Researcher: The target is a PQQ enzyme-like repeat protein from Sulfurisoma sediminicola, possibly a single domain of it: MFMFLLLDTRTGQITQVQWNIETEKRFTEPLNLKPLVADGKPGRFTLYPTQNVYTFILLDQVSGNSWQVQWGKNPLITPIN

The starting antibody Fv, numbered sequentially along each chain, is: VH: QVQLVQSGAEVKKPGSSVKVSCKASGGSISELAISWVRQAPGQGLEWMGWIVPMADNINYAQKFQGRVIITADESSNTAYMELNSLKSEDTAVYYCAKFMMLVEGVGIVIPQSAFDIWGQGTMVTVSS VL: DIVLTQTPLSLPVSLGDQASISCRSSQSLVNILGNNSLHWYLQKPGQSPKLLIYKASDRASGVPDRFSGSGSGTDFTLKISRVEAEDLGVYFCSQLSEGDRVTFGAGTKLELK

Predicted starting complex, target first:
């Protein structure tokens, strides 16, 4: 099983993607449905890993705002500041 | 610094069931990826299945499908492997092992790495 | 299932010898990230297996540098530059394929002549 976080760098929207060589075991699930910003440009948002494999930090490089991102069966995106 | 401690040896009759426990310390069982591997006396290693609680993912080897149940209990920080309809060929040492989970670059997680921490093993003897 | 074939099944050595153990896979073990999903374990008598090498060539924490792994695709080798008494036991290769199925080689017993 392989797990990917797909980030739209314009909007801050994240999708978790579970890949498998068997097509029927693949799925995608969005973590946030709404853009975090209305007028973002490519590269505005960046995703950073942490020492917890289930937790990432999302950074808005324009505003300096950040979010804790948790993937898995109970995904969460929560503001840090 | 995760450690896995298994329940003690068991002697069982054919047709019965066994449930082996694997208690984690130094980490939460719900955040681990746990596999069960057995070894018959004088034999090699045989993978039975795994559980990844945070991904809601359980996978069984085809040979054990329908006879094995792998669970994890967050409140006791313990994983379990239950093997039903025991036969004499099920006599083995049963190990729990933790996957090494890797982050490759940004946003790529691979719980399909090597087993970096193993329990001490549980001998299960099936005899009439 | 992916079959792993280890050779030799028994490897008698003297202390200080160089040792070499082969693992051959029925299919390529290169995953979608370009890593070789081939791992090596040592099981000493009466003990649990312990990880030595992961991803074909990366040493696990605390593993001495006399252990080295090499190979790619289907052919892999574990080498011990100078065998010590603590290195005796059974060596297993293992793979964790993209199809969510773990398999092991039959093992190679490293033992004194």
């Amino acid at each position: 099983m392989f797990m990917f976080l797909l980030l739209d760098t314009r909007t801050g929207q994240i999708t978790q993607v579970q890949w498998n060589i068997e097509t029927e075991k693949r799925f995608t699930e969005p973590l946030n449905l709404k853009p975090l910003v209305a007028d973002g440009k490519p590269g505005r948002f960046t995703l950073y890993p942490t020492q917890n494999v289930y937790t990432f930090i999302l950074l808005d490089q324009v505003s300096g705002n950040s979010w804790q991102v948790q993937w898995g069966k109970n995904p969460l995106i929560t503001p840090i500041n | 610094q995760v450690q896995l401690v298994q329940s003690g040896a068991e002697v069982k009759k054919p047709g019965s069931s066994v449930k082996v426990s694997c208690k984690a310390s130094g980490g939460s069982i719900s955040e681990l990826a746990i596999s069960w591997v057995r070894q018959a006396p004088g034999q090699g290693l045989e993978w039975m299945g795994w559980i990844v609680p945070m991904a809601d993912n359980i996978n069984y080897a085809q040979k054990f499908q329908g006879r094995v149940i792998i669970t994890a209990d967050e409140s006791s920080n313990t994983a379990y492997m239950e093997l039903n309809s025991l036969k004499s060929e099920d006599t083995a040492v049963y190990y729990c092992a933790k996957f090494m989970m890797l982050v490759e670059g940004v946003g790529i997680v691979i719980p399909q790495s090597a087993f970096d921490i193993w329990g001490q093993g549980t001998m299960v003897t099936v005899s009439s | 299932d992916i079959v792993l074939t280890q050779t030799p099944l028994s490897l008698p050595v003297s202390l200080g010898d160089q040792a070499s153990i082969s693992c051959r896979s029925s299919q390529s073990l290169v995953n979608i990230l370009g890593n070789n999903s081939l791992h090596w374990y040592l099981q000493k008598p009466g003990q649990s297996p312990k990880l030595l090498i992961y991803k074909a060539s990366d040493r696990a924490s605390g593993v001495p540098d006399r252990f080295s792994g090499s190979g790619s695709g289907t052919d892999f080798t574990l080498k011990i530059s100078r065998v010590e008494a603590e290195d005796l036991g059974v060596y297993f290769c293992s793979q964790l394929s993209e199809g969510d199925r773990v398999t092991f080689g039959a093992g190679t017993k490293l033992e004194l002549k």

What does the site look like?

Modeller: All structures and outcomes here are computed, with no experimental check. VH CDR-H3 runs along the target's Met1 to Leu5, forming backbone hydrogen bonds and reaching Val53, Phe56 and Trp71. CDR-H1 and CDR-H2 meet target Tyr54, while VL covers target Phe2, Phe4 and Trp19 to Ile21.

Researcher: Which way does VH L32Q shift affinity?

Modeller: Neither way; predicted affinity is about unchanged. Leucine and glutamine both merely graze target Tyr54, so this CDR-H1 side chain probably contributes little. Neighbouring VH Glu31 loses its packing on Tyr54 at no apparent cost. The starting design remains the current lead.

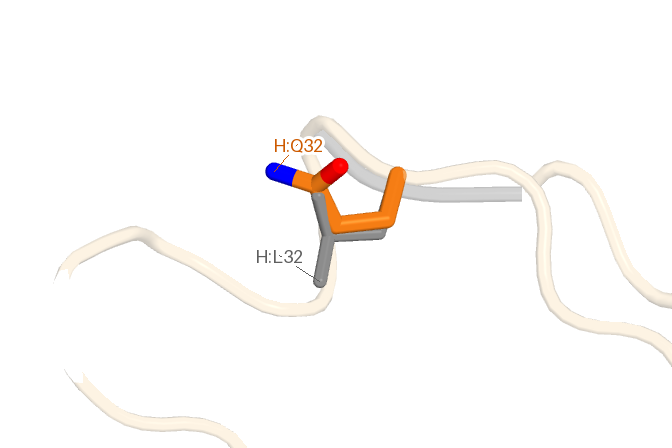
VH L32Q, with no target residue near enough to draw; close-ups show old side chains in gray, new ones in orange and target residues in blue. These views use one predicted model apiece and draw its polar contacts as dashes; the text follows the consensus of the predictions, so the two can differ.

Researcher: How would you classify VH I110F + VL L33Y?

Modeller: Affinity-reducing, by prediction. VH Ile110 packs against target Phe2, and VL Leu33 against Phe2 and Phe4. The variant has no reliable pose. Two added rings may crowd that aromatic patch, but neither swap can be singled out.

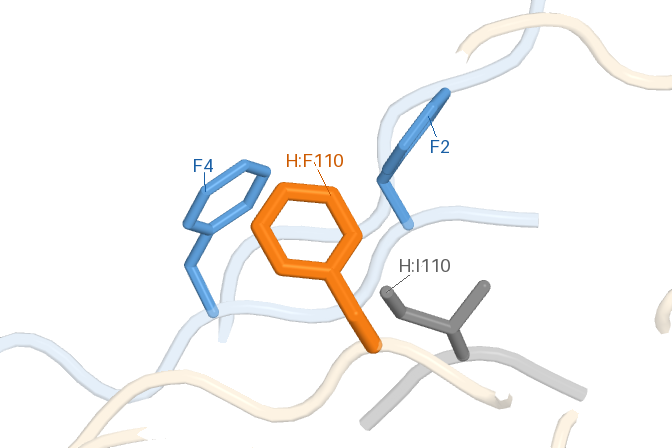
VH I110F with target Phe2 and Phe4.

Researcher: Does VH M54L + VL D100Q impair binding?

Modeller: Yes, predicted binding is badly impaired. VH Met54 lies against target Tyr54 and Gln70, with a backbone hydrogen bond to Lys73, and VL Asp100 hydrogen-bonds to target Asn20. The variant cannot be placed confidently. Branched leucine may fit less well than flexible methionine, or longer glutamine may miss Asn20.

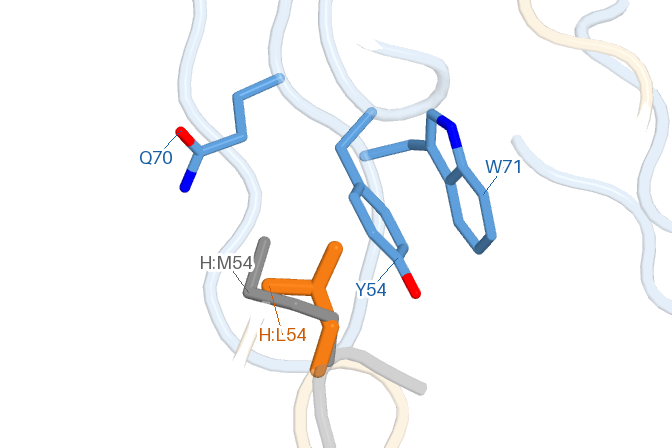
VH M54L laid onto the earlier pose, with target Tyr54, Gln70 and Trp71.

Researcher: Is VH V52Y + M54L a weaker or stronger partner?

Modeller: Much weaker, the prediction suggests. VH Val52 only brushes target Tyr54, and a tyrosine may lack room there. Again no dependable pose emerges. Both designs containing M54L fall sharply, which casts suspicion on it without isolating it.

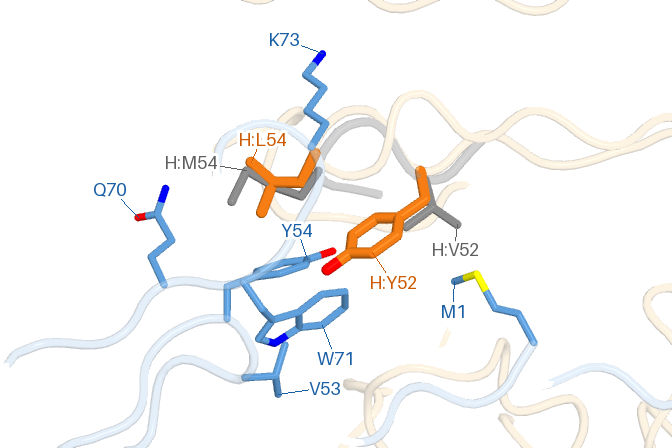
VH V52Y + M54L laid onto the earlier pose, with target Met1, Val53, Tyr54, Gln70, Trp71 and Lys73.

Researcher: Where does VH N57K + G107A move affinity?

Modeller: Predicted affinity stays about level. VH Lys57 rests on target Met1 as asparagine does. In CDR-H3, Gly107's backbone hydrogen bond to target Leu5 gives way to Ala107 packing on Phe4, perhaps an even trade. The current lead stays.

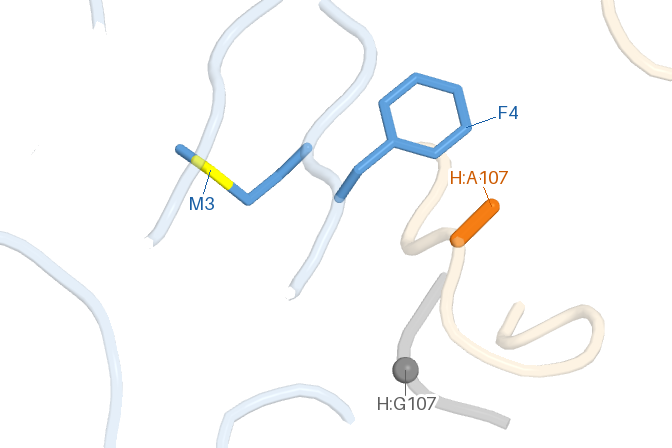
VH G107A with target Met3 and Phe4, the old binder laid onto the new pose.

Researcher: What class does VL E98D fall into?

Modeller: It is predicted to be affinity-enhancing. Aspartate keeps glutamate's packing on target Phe2, Trp19 and Ile21 and adds a backbone hydrogen bond to Ile21. The shorter side chain probably lets CDR-L3 settle closer, although VL Arg101 now sits near the like-charged target Lys25. This becomes the current lead.

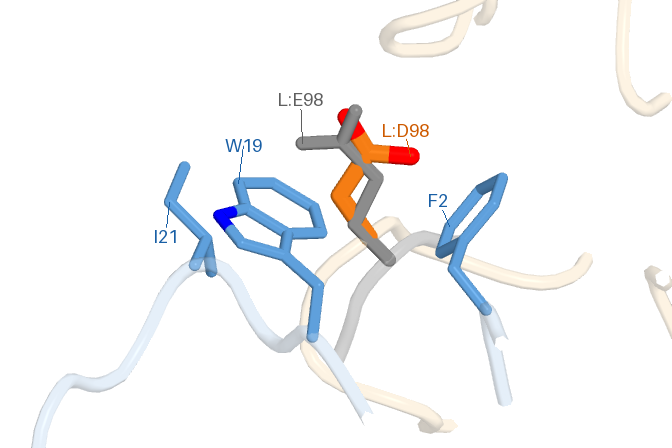
VL E98D with target Phe2, Trp19 and Ile21.

Researcher: Is binding impaired by VH V103I + G105V?

Modeller: Yes, severely, according to the prediction. VH Val103 sits against target Val53 and Phe56, while Gly105 makes no steady contact. The variant has no trustworthy pose. Isoleucine may overfill its space, or CDR-H3 may need glycine's flexibility to turn.

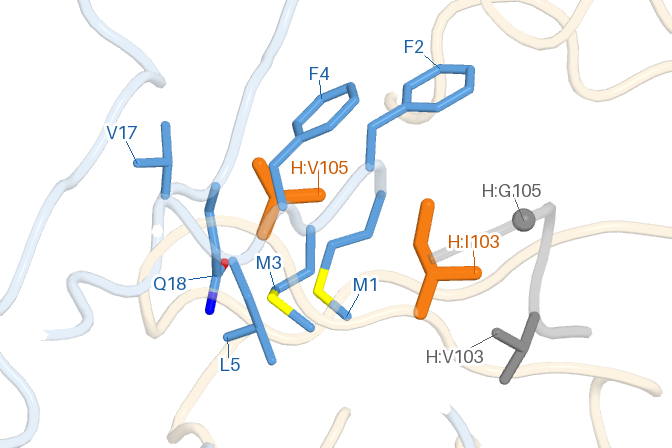
VH V103I + G105V laid onto the earlier pose, with target Met1 to Leu5, Val17 and Gln18.

Researcher: Is VH G107V + VL G99V stronger or weaker?

Modeller: Weaker, as modelled. VH Val107 packs on target Phe4, which glycine only skims, while VL Val99 just grazes Ile21. But VL Asp98 loses its Phe2 packing and its backbone bond to Ile21, and VH Asn57 loses a hydrogen bond to target Gln18. The branched side chains may push the loops out of place.

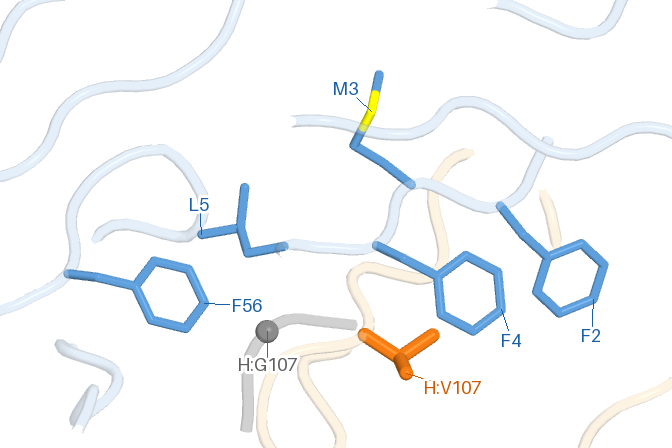
VH G107V with target Phe2 to Leu5 and Phe56.

Researcher: In which direction does VH E31L + P111Y take affinity?

Modeller: Upward; predicted affinity rises. VH Leu31 packs on target Tyr54, which glutamate hardly touches in the current lead. VH Tyr111 packs on target Phe2, where proline has no steady contact. VH Ile108 and Ile110 gain backbone bonds to target Leu5 and Met3, and Ile110 also packs on Leu5.

At the start, VH Gly107 and Val109 make those bonds, so the pairing has slid by one residue. Removing proline, which has no backbone NH, may help the loop lie as a strand, though the swaps share the credit. This is now the current lead.

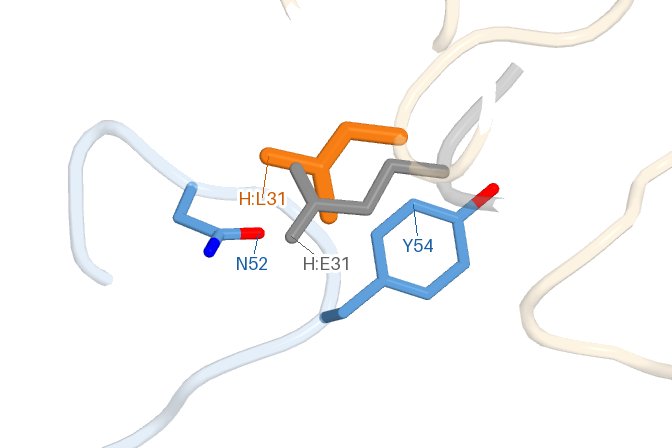
VH E31L with target Asn52 and Tyr54.

Researcher: How do you class VH L31V + VL D100P?

Modeller: Strongly affinity-reducing, in the prediction. VH Val31 still packs on target Tyr54, and VH Val52 gains contact with Met1. However, VL Pro100 cannot make aspartate's hydrogen bond to target Asn20 and only brushes Asn20 and Ile21. That loss, with a stiffened CDR-L3, is the likelier cause.

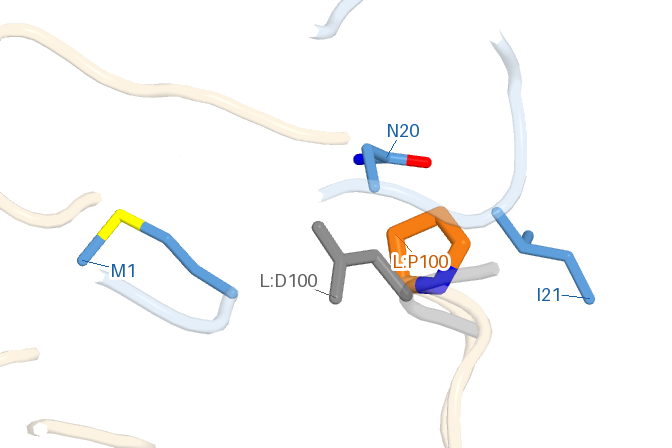
VL D100P with target Met1, Asn20 and Ile21.

Researcher: Does VH Y111L + VL L33Y harm binding?

Modeller: Yes, the expected loss is large. VH Tyr111 and VL Leu33 both press on target Phe2, and with both replaced the pose is uncertain. Moving the ring from VH to VL may spoil that fit. L33Y also accompanies an earlier decline, but never appears alone.

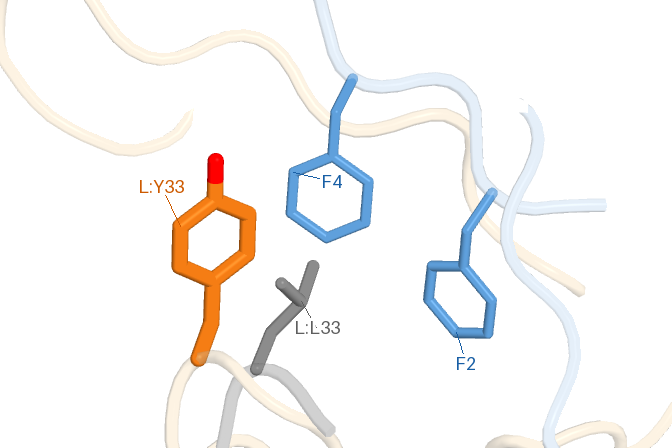
VL L33Y laid onto the earlier pose, with target Phe2 and Phe4.

Researcher: Does VH L31A + VL G99Y make a weaker or stronger partner?

Modeller: A weaker one, computationally. VH Ala31 scarcely reaches target Tyr54. VL Tyr99 adds packing on target Ile21 and Glu22, and VH Val52 on Met1, yet the design still declines. Lost cover on Tyr54 or lost glycine flexibility could explain it.

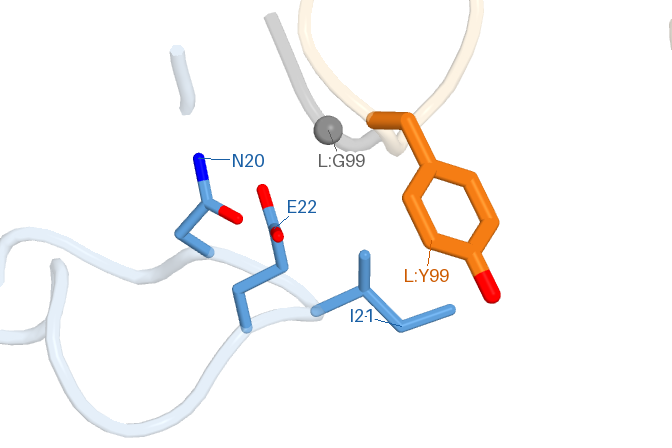
VL G99Y with target Asn20, Ile21 and Glu22.

Researcher: Which way does affinity go with VH V106P + Q112L?

Modeller: It is predicted to rise. VH Gln112 hydrogen-bonds to the backbone of target Met1; Leu112 makes a backbone-to-backbone bond there and keeps the packing, with a nonpolar side chain suited to methionine. Neither valine nor proline at VH 106 touches the target steadily, so any benefit there may come from loop shape. VH Val52 and Met101 gain packing on target Met1 and Tyr54 respectively, while VH Ile110 leaves Val53. The pair becomes the current lead.

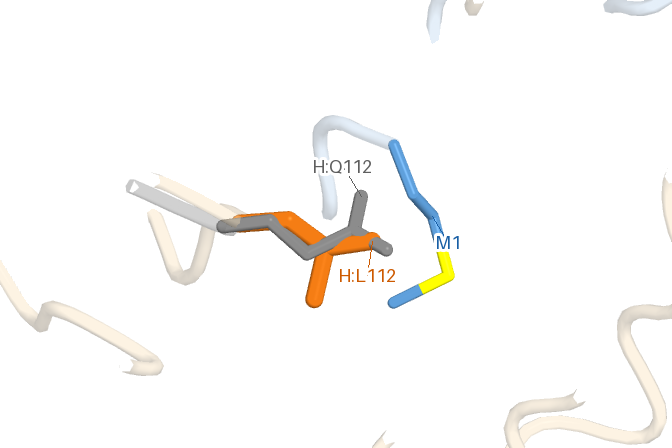
VH Q112L with target Met1.

Researcher: Is VH A33N + G107A enhancing, reducing or neutral?

Modeller: Affinity-reducing, as computed. VH Asn33 gains a hydrogen bond to target Tyr54, but VH Asn57 loses its bond to Gln18. VH Ala107 makes no steady contact, where glycine grazes target Leu5. G107A appears earlier in a neutral pair, but with a different strand pairing, so either swap could be responsible.

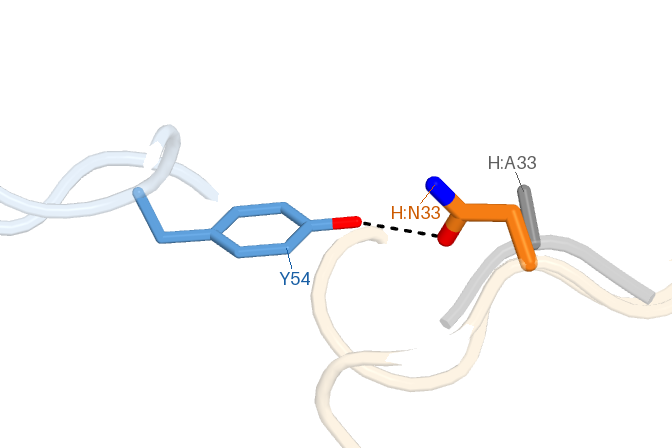
VH A33N with target Tyr54.

Researcher: Does binding suffer with VH Y111S + VL G99E?

Modeller: Yes, predicted binding weakens. VH Ser111 still contacts target Phe2, with far less surface to offer than tyrosine. VL Glu99 packs on target Ile21, and VL Ile32 takes over Phe4 from Leu33. However, VH Leu112 and VL Asp98 lose their backbone bonds to target Met1 and Ile21, which probably outweighs the new packing.

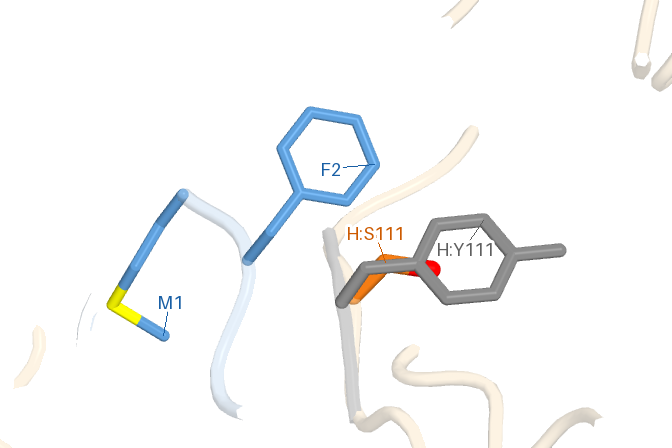
VH Y111S with target Met1 and Phe2.

Researcher: Which design is best overall?

Modeller: The one carrying VH E31L + V106P + P111Y + Q112L and VL E98D. It has a confidently modelled interface and is predicted to bind far better than the start: VH: QVQLVQSGAEVKKPGSSVKVSCKASGGSISLLAISWVRQAPGQGLEWMGWIVPMADNINYAQKFQGRVIITADESSNTAYMELNSLKSEDTAVYYCAKFMMLVEGPGIVIYLSAFDIWGQGTMVTVSS VL: DIVLTQTPLSLPVSLGDQASISCRSSQSLVNILGNNSLHWYLQKPGQSPKLLIYKASDRASGVPDRFSGSGSGTDFTLKISRVEAEDLGVYFCSQLSDGDRVTFGAGTKLELK

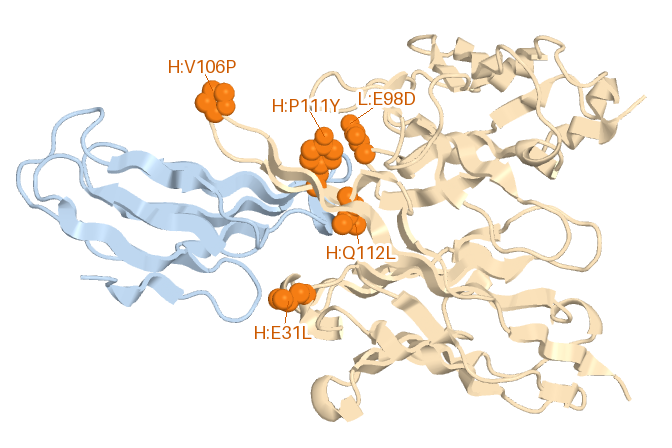
The final complex, with the target pale blue, the binder pale orange and side chains that differ from the start as orange spheres.

Researcher: What does this target want from a binder?

Modeller: The predictions favor a CDR-H3 paired along the target's first strand, with nonpolar VH Ile108, Ile110 and Leu112 backbone-bonded to Leu5, Met3 and Met1. They favor aromatic VH Tyr111 and aliphatic VL Ile32 and Leu33 around target Phe2, and hydrophobic VH Leu31, Met54 and Met101 on target Tyr54, with VH Val103 against Val53 and Phe56. The polar edge suits short side chains: VL Asp98 at target Ile21, VL Asp100 at Asn20 and VH Asn57 at Gln18.

They lean against tyrosine at VL 33, leucine at VH 54, smaller residues at VH 31 or 111, and replacing VL Gly99 or Asp100, though all that evidence comes from paired swaps. Above all, they disfavor extra packing that costs the interface its existing hydrogen bonds.